The binder covered a patch of strands and loops on the N-terminal domain of a Streptomyces bifunctional DNA primase/polymerase. Aliphatic and aromatic side chains formed the middle of this surface, with charged residues around its edges. All structures and binding effects described here were computed, and none was measured.

Target sequence: MSLREALRAAPLVEDVPGVHLLAVGHEWDVVRVSADTGFLALSQLRAADEQLGPVLYDRPGNYLYFAVPTGSRGTWAGLPVHLLHKGSWLVAPNPYRCDEWFGGWCELPDDERLTAPETLRRALEHQQIAPAPQPKIVAREDRQEWKPSNAPVLTPTLDASPRALLPRSARHRS

Starting minibinder, 77 residues: MKIKNLSNRKEVFEFLKENIEEVKEEMKKEGISFRKYLKKNFPGLSDYQVVAVHLKLYVHYYKKGEDIEFFNSIDKD

The predicted pose of the binder on its target:
């Protein structure tokens, strides 16, 4: 069953407009990564014309979620990611509702395609400071580190009720 | 923390909103995720209902522009 078919079969969550809960770990697992790292990896995968499965952007949490085949648990060792597997649930927006508070689907194939674990790991490794056998010291001030230790945050303003179609950037969560 | 035998998501949601600061404090002291806190303190809820309550609270506080980092702990693997 494709993830799009799972969305159709799952009921909408009562009192949470446009959202489903999908059980993880039966046909696919989910790799959660920070959105900053995830978007870089996604861009690399697209540029390389790699096969992509479903990819979800969680705006409030600032994460990307990549659907991968089950059974990849060891693949993610040493990476700052979380594998959601059996026993977990994915909070997933309905693709026909543009609920701006949530974010949305970056990729949502109609078929059962998934992102290959080794392909995703390779893309994620390129975004981290864990280059292959290269022992070069990585300066903390590499050009674009996104961990804002102080909040000269680029978040321009707080949206108190960002139910608008495109909430301006209430990435307020953290 | 013990609650009255709440088996209804709406009642659990309202209870948690009224006691959210105590909930946060208990979670920090025990070092557990919000989902584990819910399963421990509301054993009458199914797994689906626990996640649905978690989501509902997350959205509630996010819409109010409040700090939702507290809800982002998904699992303590």
């Amino acid at each position: 069953m494709s993830l799009r078919e799972a969305l159709r079969a799952a009921p909408l969550v009562e009192d949470v407009p446009g959202v489903h809960l999908l059980a993880v770990g039966h046909e696919w697992d989910v790799v959660r990564v920070s959105a900053d790292t995830g978007f870089l990896a996604l861009s690399q995968l697209r540029a390389a014309d790699e096969q992509l499965g479903p990819v979800l952007y969680d705006r409030p949490g600032n994460y990307l979620y990549f659907a991968v085949p089950t059974g990849s648990r060891g693949t993610w060792a040493g990476l700052p990611v979380h594998l959601l597997h059996k026993g977990s649930w994915l909070v997933a927006p309905n693709p026909y509702r543009c609920d701006e508070w949530f974010g949305g689907w970056c990729e949502l194939p109609d078929d059962e395609r998934l992102t290959a674990p080794e392909t995703l790991r390779r893309a994620l490794e390129h975004q981290q400071i864990a280059p292959a056998p290269q022992p070069k010291i990585v300066a903390r001030e590499d050009r674009q580190e996104w961990k804002p230790s102080n909040a000269p945050v680029l978040t321009p303003t707080l949206d108190a009720s960002p139910r608008a179609l495109l909430p301006r950037s209430a990435r307020h969560r953290s | 923390m013990k609650i009255k035998n709440l088996s209804n998501r709406k009642e659990v949601f309202e209870f948690l909103k009224e006691n959210i600061e105590e909930v946060k404090e208990e979670m920090k002291k025990e070092g557990i995720s919000f989902r584990k806190y819910l399963k421990k303190n509301f054993p009458g809820l199914s797994d689906y209902q626990v996640v649905a309550v978690h989501l509902k609270l997350y959205v509630h506080y996010y819409k109010k522009g409040e700090d939702i980092e507290f809800f982002n702990s998904i699992d303590k693997d």

The binder's third helix supplied most of the starting interface. Its Tyr48, Val51 and Leu55 covered a hydrophobic patch formed by target Val13, Val16, Leu21, Trp89 and Val91, while its Tyr58, Val59 and Tyr62 lay toward target Pro60 and Trp101. The first helix and C-terminal loop touched the edges. Each step mutated the parent sequence, meaning the best design so far, and was compared with it. Mutations always refer to the binder, and because they came in groups, individual effects can only be inferred.

## Step 1: Three tyrosines and a leucine

V51Y, K56L, D67Y and I68Y together underperformed in silico. Binder Val51 had rested against target Leu21 and Trp89, where tyrosine may have been too bulky, and leucine could not keep Lys56's salt bridge to target Asp15. In the binder's loop, Ile68 had touched target Pro60, while Asp67 had no stable partner. The variant could not be placed reliably, leaving its contacts unknown.

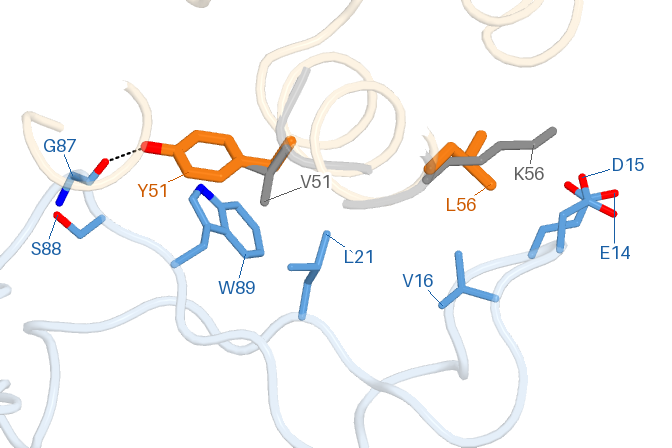
V51Y and K56L near target Asp15, Leu21 and Trp89, with old side chains gray, new ones orange and target residues blue. Here and below, any dashes link polar atoms that lie close in one sampled model; only those that persist from model to model count as bonds in the text.

## Step 2: Positions 9, 48 and 62

R9K, Y48V and Y62I were predicted to diminish binding sharply. Lysine kept the charge with which binder Arg9 had paired with target Glu14. The other mutations removed rings, Tyr48 from target Leu21 and Trp89, and Tyr62 from target Pro60 and Trp101. Smaller side chains may have left gaps, but no dependable binding mode emerged to show this.

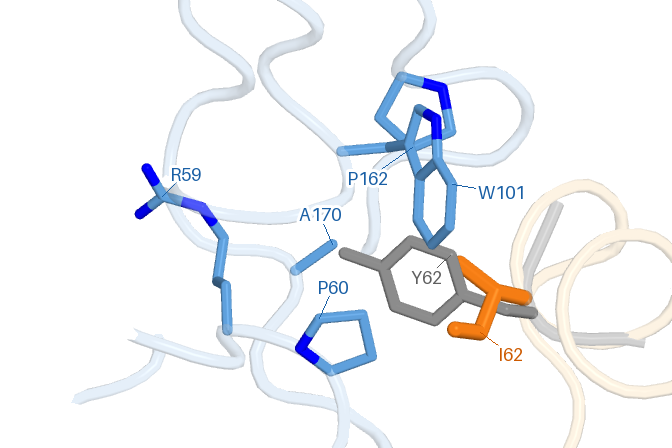
Y62I near target Arg59, Pro60 and Trp101, with the variant overlaid on the parent's pose.

## Step 3: Helix and loop together

With R9V, V59E, N72K and I74V, predicted affinity decreased greatly. Binder Val59 had leaned on target Trp101, and a glutamate there could have been repelled by nearby target Asp15. R9V removed the charge facing target Glu14, I74V shortened a contact with target Arg32 and His82, and Asn72 had only grazed the target. The variant's placement was uncertain.

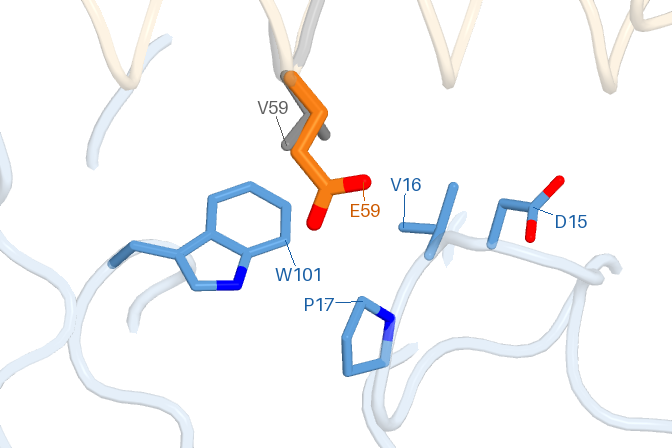
V59E near target Asp15, Val16 and Trp101, with the variant overlaid on the parent's pose.

## Step 4: A charge reversal at 56

The variant carrying K56E, K64L and I74T ranked far lower. Reversing the charge at binder position 56 plausibly turned attraction to target Asp15 into repulsion. Threonine also made position 74 smaller and more polar, while binder Lys64 had made no lasting contact. The new interface could not be modelled with confidence.

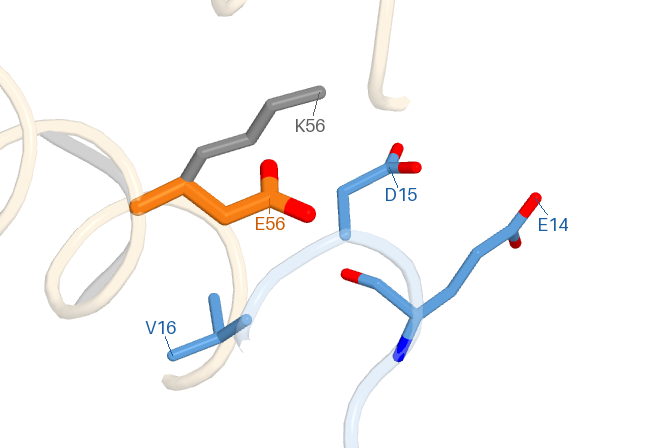
K56E beside target Glu14, Asp15 and Val16, with the variant overlaid on the parent's pose.

## Step 5: Positions 10, 55 and 74

K10S, L55I and I74D lowered predicted affinity. Binder Leu55 had nestled among target Val13, Val16 and Val91, and isoleucine, which branches closer to the backbone, may have fitted differently. Aspartate replaced the hydrophobic contact at position 74, and binder Lys10 had been outside the interface. Without a reliable placement, the cause remained open.

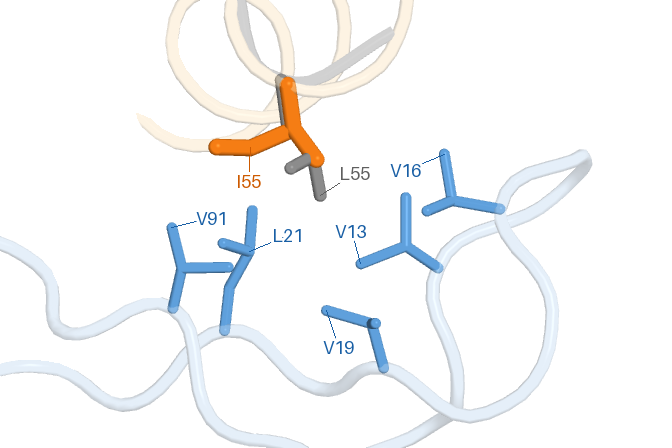
L55I among target Val13, Val16 and Val91, with the variant overlaid on the parent's pose.

## Step 6: Two isoleucines and a lysine

S7K, L38I and V51I ranked lower than the parent sequence. Binder Ile51 touched target Leu21 and Trp89 just as valine had, and positions 7 and 38 had no stable partners before or after. The binder shifted on the target, but these contacts did not explain the loss.

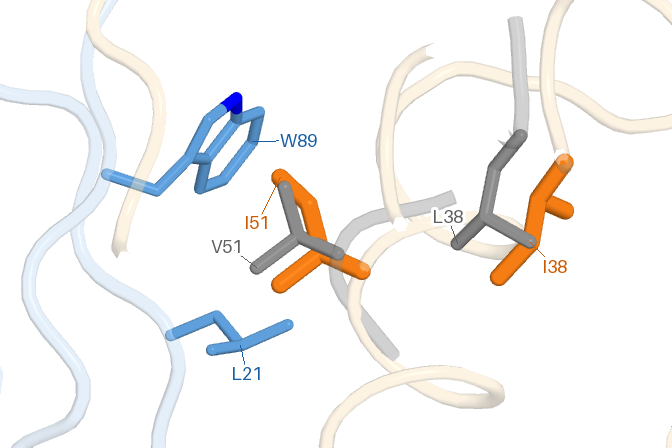
V51I and L38I, shown with target Leu21 and Trp89.

## Step 7: Proline at 48

N5E, N8K, Y48P and N72K were predicted to diminish binding. Proline removed the binder ring that had lain on target Leu21 and Trp89, and may have disturbed the helical backbone. Binder Asn5 and Asn8 had no steady partners, and Asn72 had merely brushed target Arg32 and Gly61. The variant's position was again unresolved.

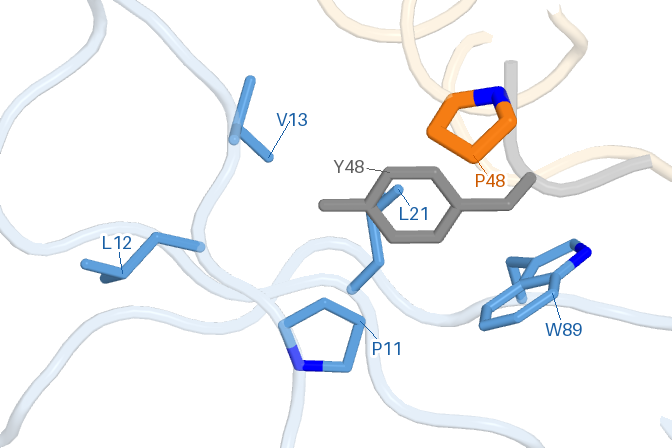
Y48P near target Leu12, Val13, Leu21 and Trp89.

## Step 8: Along the third helix

Y48I, L55Y, Y58R and N72K were predicted to boost binding greatly, and this variant became the parent sequence. Binder Ile48 kept the contacts with target Leu21 and Trp89, so a ring was not essential there. Tyr55 gave up target Val13 but kept Val16 and Val91, reached Val19 and Trp101, and hydrogen-bonded to the backbone of target Glu100. Tyrosine suits such a site because its ring covers hydrophobic surface while its hydroxyl finds a polar partner.

Binder Arg58 exchanged the old tyrosine's hydrogen bond to the target Gly61 backbone for a salt bridge with target Asp58, still touching Pro60. Binder Lys72 settled against target Gly61. As the binder shifted, its Val59 and Tyr62 left target Trp101, its Tyr62 and Lys63 met target Phe102, and Lys63 paired with target Glu100. Positions 55 and 58 offer the most persuasive explanation, though neither was tested alone.

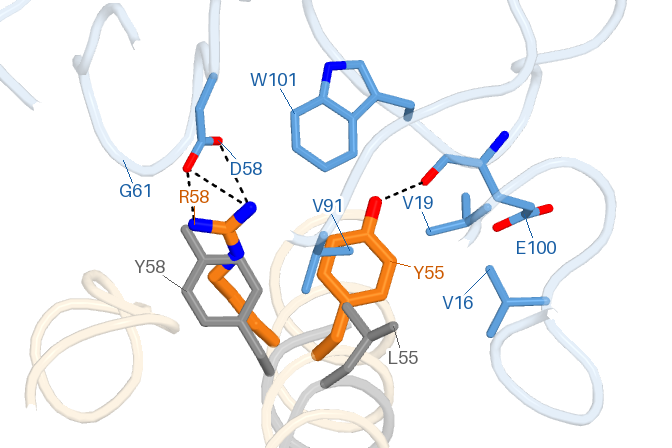
L55Y and Y58R with target Val16, Val19, Asp58, Val91, Glu100 and Trp101.

## Step 9: Larger side chains

R9W, V51L, V59F and K63R underperformed badly in silico. Binder Trp9 lay against target Glu14 and Asp15 without the old salt bridge, Leu51 touched target Leu21 and Trp89, and Phe59 gained target Phe102. Binder Arg63, although still positive, lost lysine's contacts with target Glu100 and Phe102. The added hydrophobic surface apparently did not make up for the lost interactions.

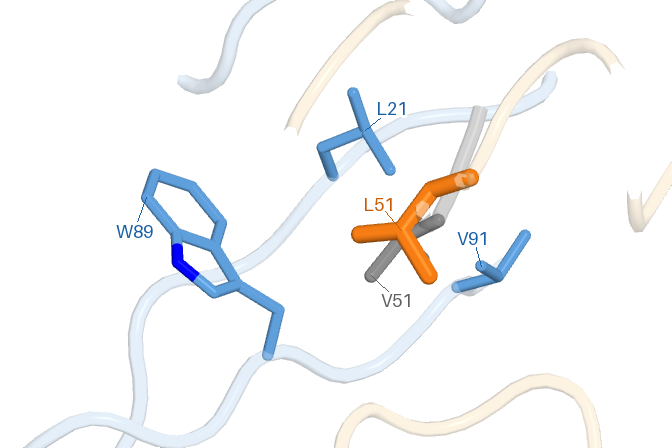
V51L beside target Leu21, Trp89 and Val91.

## Step 10: The edges of the interface

With R9V, S73N and K76E, predicted affinity increased, and all three were carried into the new parent sequence. Binder Val9 touched target Glu14 without a salt bridge, suggesting that this ion pair was dispensable. Asn73 kept serine's hydrogen bond to target Arg32, and Glu76 grazed target His82, whereas lysine had no steady partner. A more negative loop may have suited the neighborhood of target Arg32, but the contacts alone did not explain the gain.

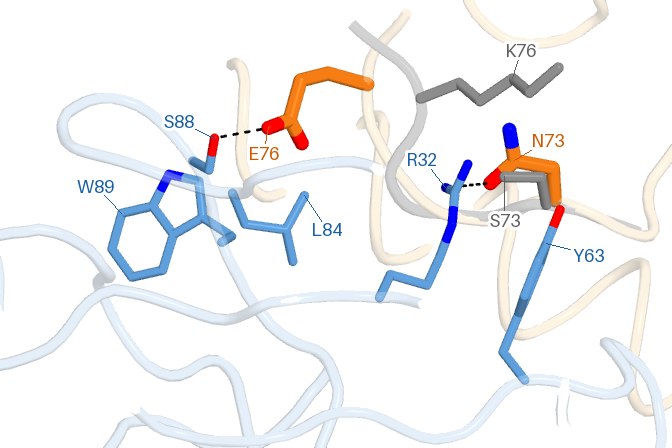
K76E and S73N, shown with target Arg32, Tyr63, Leu84 and Trp89.

## Step 11: Positions 48, 56, 72 and 74

I48F, K56E, K72Y and I74T ranked far lower than the new parent sequence. Rings replaced binder Ile48, on target Leu21 and Trp89, and binder Lys72, on target Gly61. Binder Lys56 now only skimmed target Glu14 and Asp15, but glutamate could still have been repelled there. Threonine shortened binder Ile74, which by now rested on target Val91. No trustworthy complex emerged.

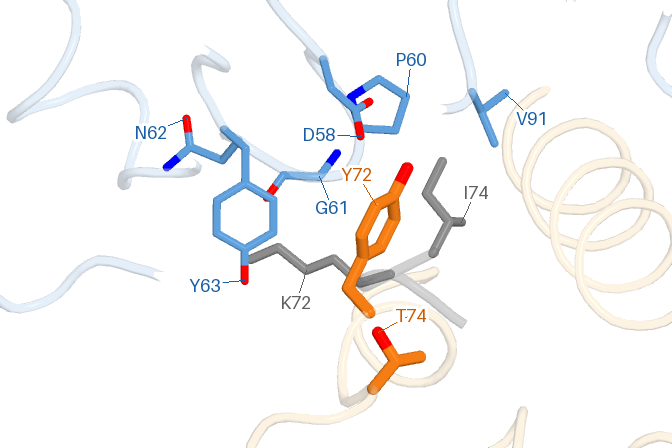
K72Y and I74T near target Gly61, Tyr63 and Val91, with the variant overlaid on the parent's pose.

## Step 12: A more hydrophobic loop

V9T, K72L and I74F caused a steep decrease in predicted affinity. Binder Thr9 hydrogen-bonded to target Glu14, and Leu72 added target Tyr63 to its Gly61 contact. However, Phe74 lost target Val91, the binder shifted, and its Asn73 let go of target Arg32. Losing these loop anchors may have outweighed the gains.

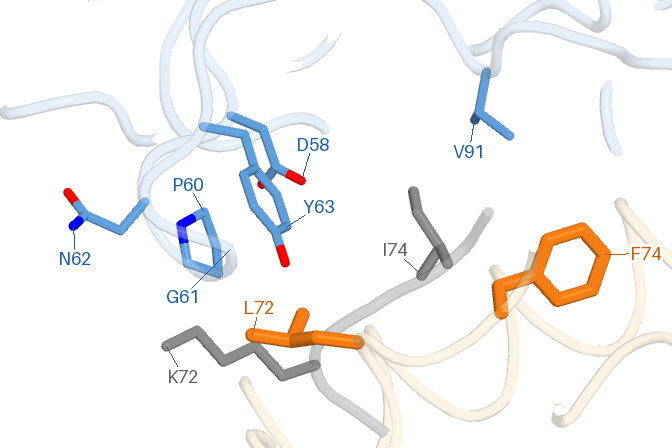
K72L and I74F near target Gly61, Tyr63 and Val91.

## Step 13: Charges at 58 and 76

A52V, R58A and E76R were predicted to weaken binding considerably. Binder Ala58 lost the salt bridge to target Asp58, and Arg76, though touching target His82, brought a positive charge close to target Arg32. Both changes probably worsened the electrostatic match. Binder Val52 made fuller contact with target Val13, while Val9 lost target Glu14.

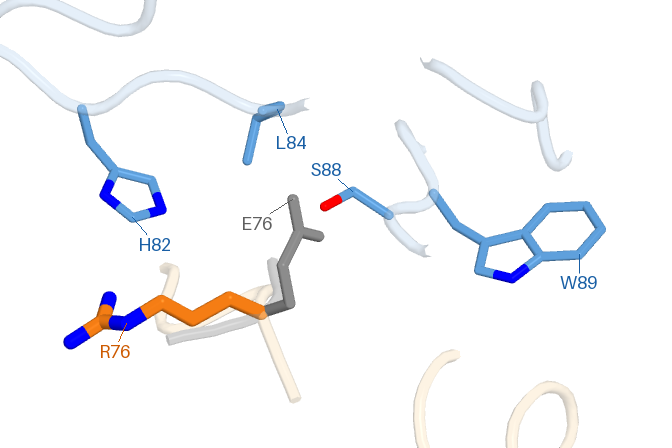
E76R near target His82, Leu84 and Trp89.

## Step 14: Position 62 and the loop

Y62I, K72M, I74T and E76K underperformed in silico. Binder Ile62 still touched target Pro60 and Phe102, and Thr74 traded target Val91 for a hydrogen bond to Arg32. Met72 only brushed the target, and Lys76 had no stable partner. In the shifted complex, binder Lys63, Ile68 and Asn73 lost target Phe102, Pro60 and Arg32 respectively, suggesting a looser fit overall.

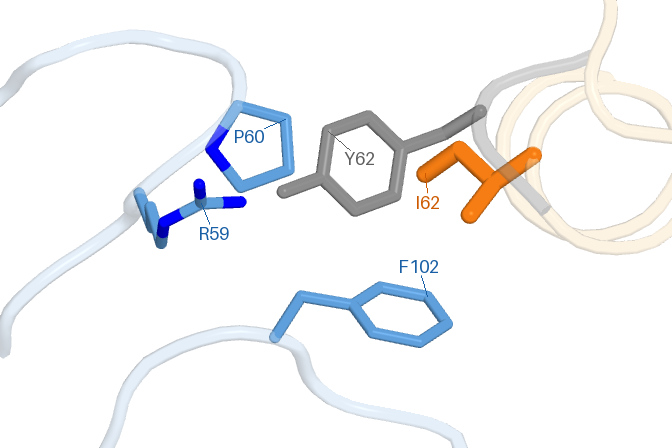
Y62I beside target Arg59, Pro60 and Phe102.

## Step 15: The face of the third helix

For V51I, A52Y, V59Y and Y62D, predicted affinity decreased markedly. Binder Ile51 added target Trp89, Tyr52 reached target Val13 and Leu21, and Tyr59 reached target Val16 and Trp101. Binder Asp62 paired with target Arg59 but left Phe102. Meanwhile, binder Tyr55 and Lys63 lost their polar links to target Glu100, and Val9 lost target Glu14. The new contacts seem to have come at the expense of more useful ones.

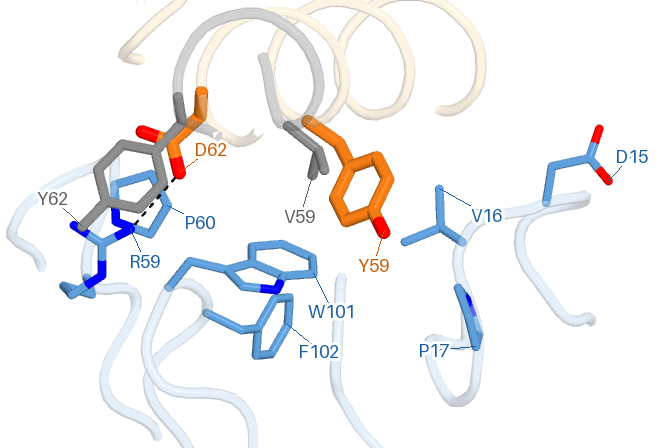
Y62D and V59Y with target Val16, Arg59, Pro60, Trp101 and Phe102.

## Step 16: Positions 9, 62 and 72

The combination of V9I, Y62L and K72Y ranked lower. Binder Ile9 only grazed target Glu14, Tyr72 touched target Pro60 instead of Gly61, and Leu62 retained target Pro60 and Phe102. As with isoleucine at 62, binder Lys63 lost target Phe102 and Ile68 lost target Pro60. The tyrosine may have supported its neighbors, although position 72 changed in both variants too.

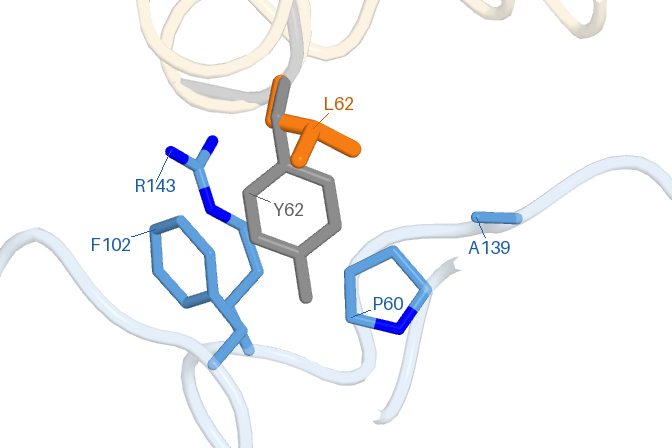
Y62L near target Pro60 and Phe102, with the parent overlaid on the new pose.

## Step 17: Positions 48, 72 and 73

I48V, K72S and N73Y were predicted to diminish binding substantially. Binder Val48 kept target Leu21 and Trp89, but Ser72 left target Gly61. Binder Tyr73 lay against target Arg32 and Tyr63 without the hydrogen bond to Arg32, bonding instead to the backbone of target Pro167 and Arg168. That proline-rich tail is probably flexible and may have been a poor anchor.

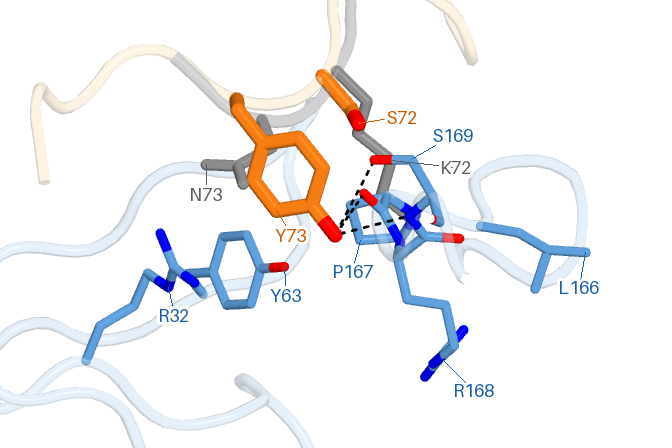
N73Y and K72S with target Arg32, Tyr63, Pro167 and Arg168, the parent overlaid on the new pose.

## What this target wants from a binder

The best design came from step 10 and carried R9V, Y48I, L55Y, Y58R, N72K, S73N and K76E. It ranked far higher than the start, with a confidently modelled interface.

Final sequence: MKIKNLSNVKEVFEFLKENIEEVKEEMKKEGISFRKYLKKNFPGLSDIQVVAVHYKLRVHYYKKGEDIEFFKNIDED

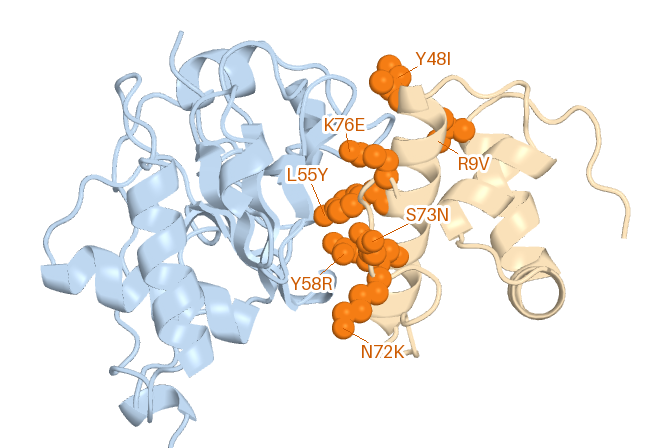
The final complex, with the target pale blue, the binder pale orange and side chains that differ from the start as orange spheres.

The predictions favored compact hydrophobic residues at binder positions 48 and 51 over target Leu21 and Trp89, and a tyrosine at 55 spanning the target's valines and Trp101 while bonding to the Glu100 backbone. They also favored positive side chains at 58 and 63, facing target Asp58 and Glu100, and an aromatic ring at 62 against target Pro60 and Phe102.

In the binder's loop, the preferred arrangement had Ile68 on target Pro60, Lys72 on target Gly61 and Ile74 on target Val91. Binder Asn73 hydrogen-bonded to target Arg32, while the unmutated Asp75 formed a salt bridge with that arginine and a hydrogen bond to target Tyr65. Valine sufficed at binder position 9.

With the caveat that no mutation was tested alone, the predictions argued against enlarging position 51, replacing Tyr62 or Ile74, putting acids at 56 or 59, or placing a positive charge at 76 near target Arg32. Extra contacts repeatedly failed to improve predicted binding when the links to target Asp58, Glu100 or Arg32 were lost.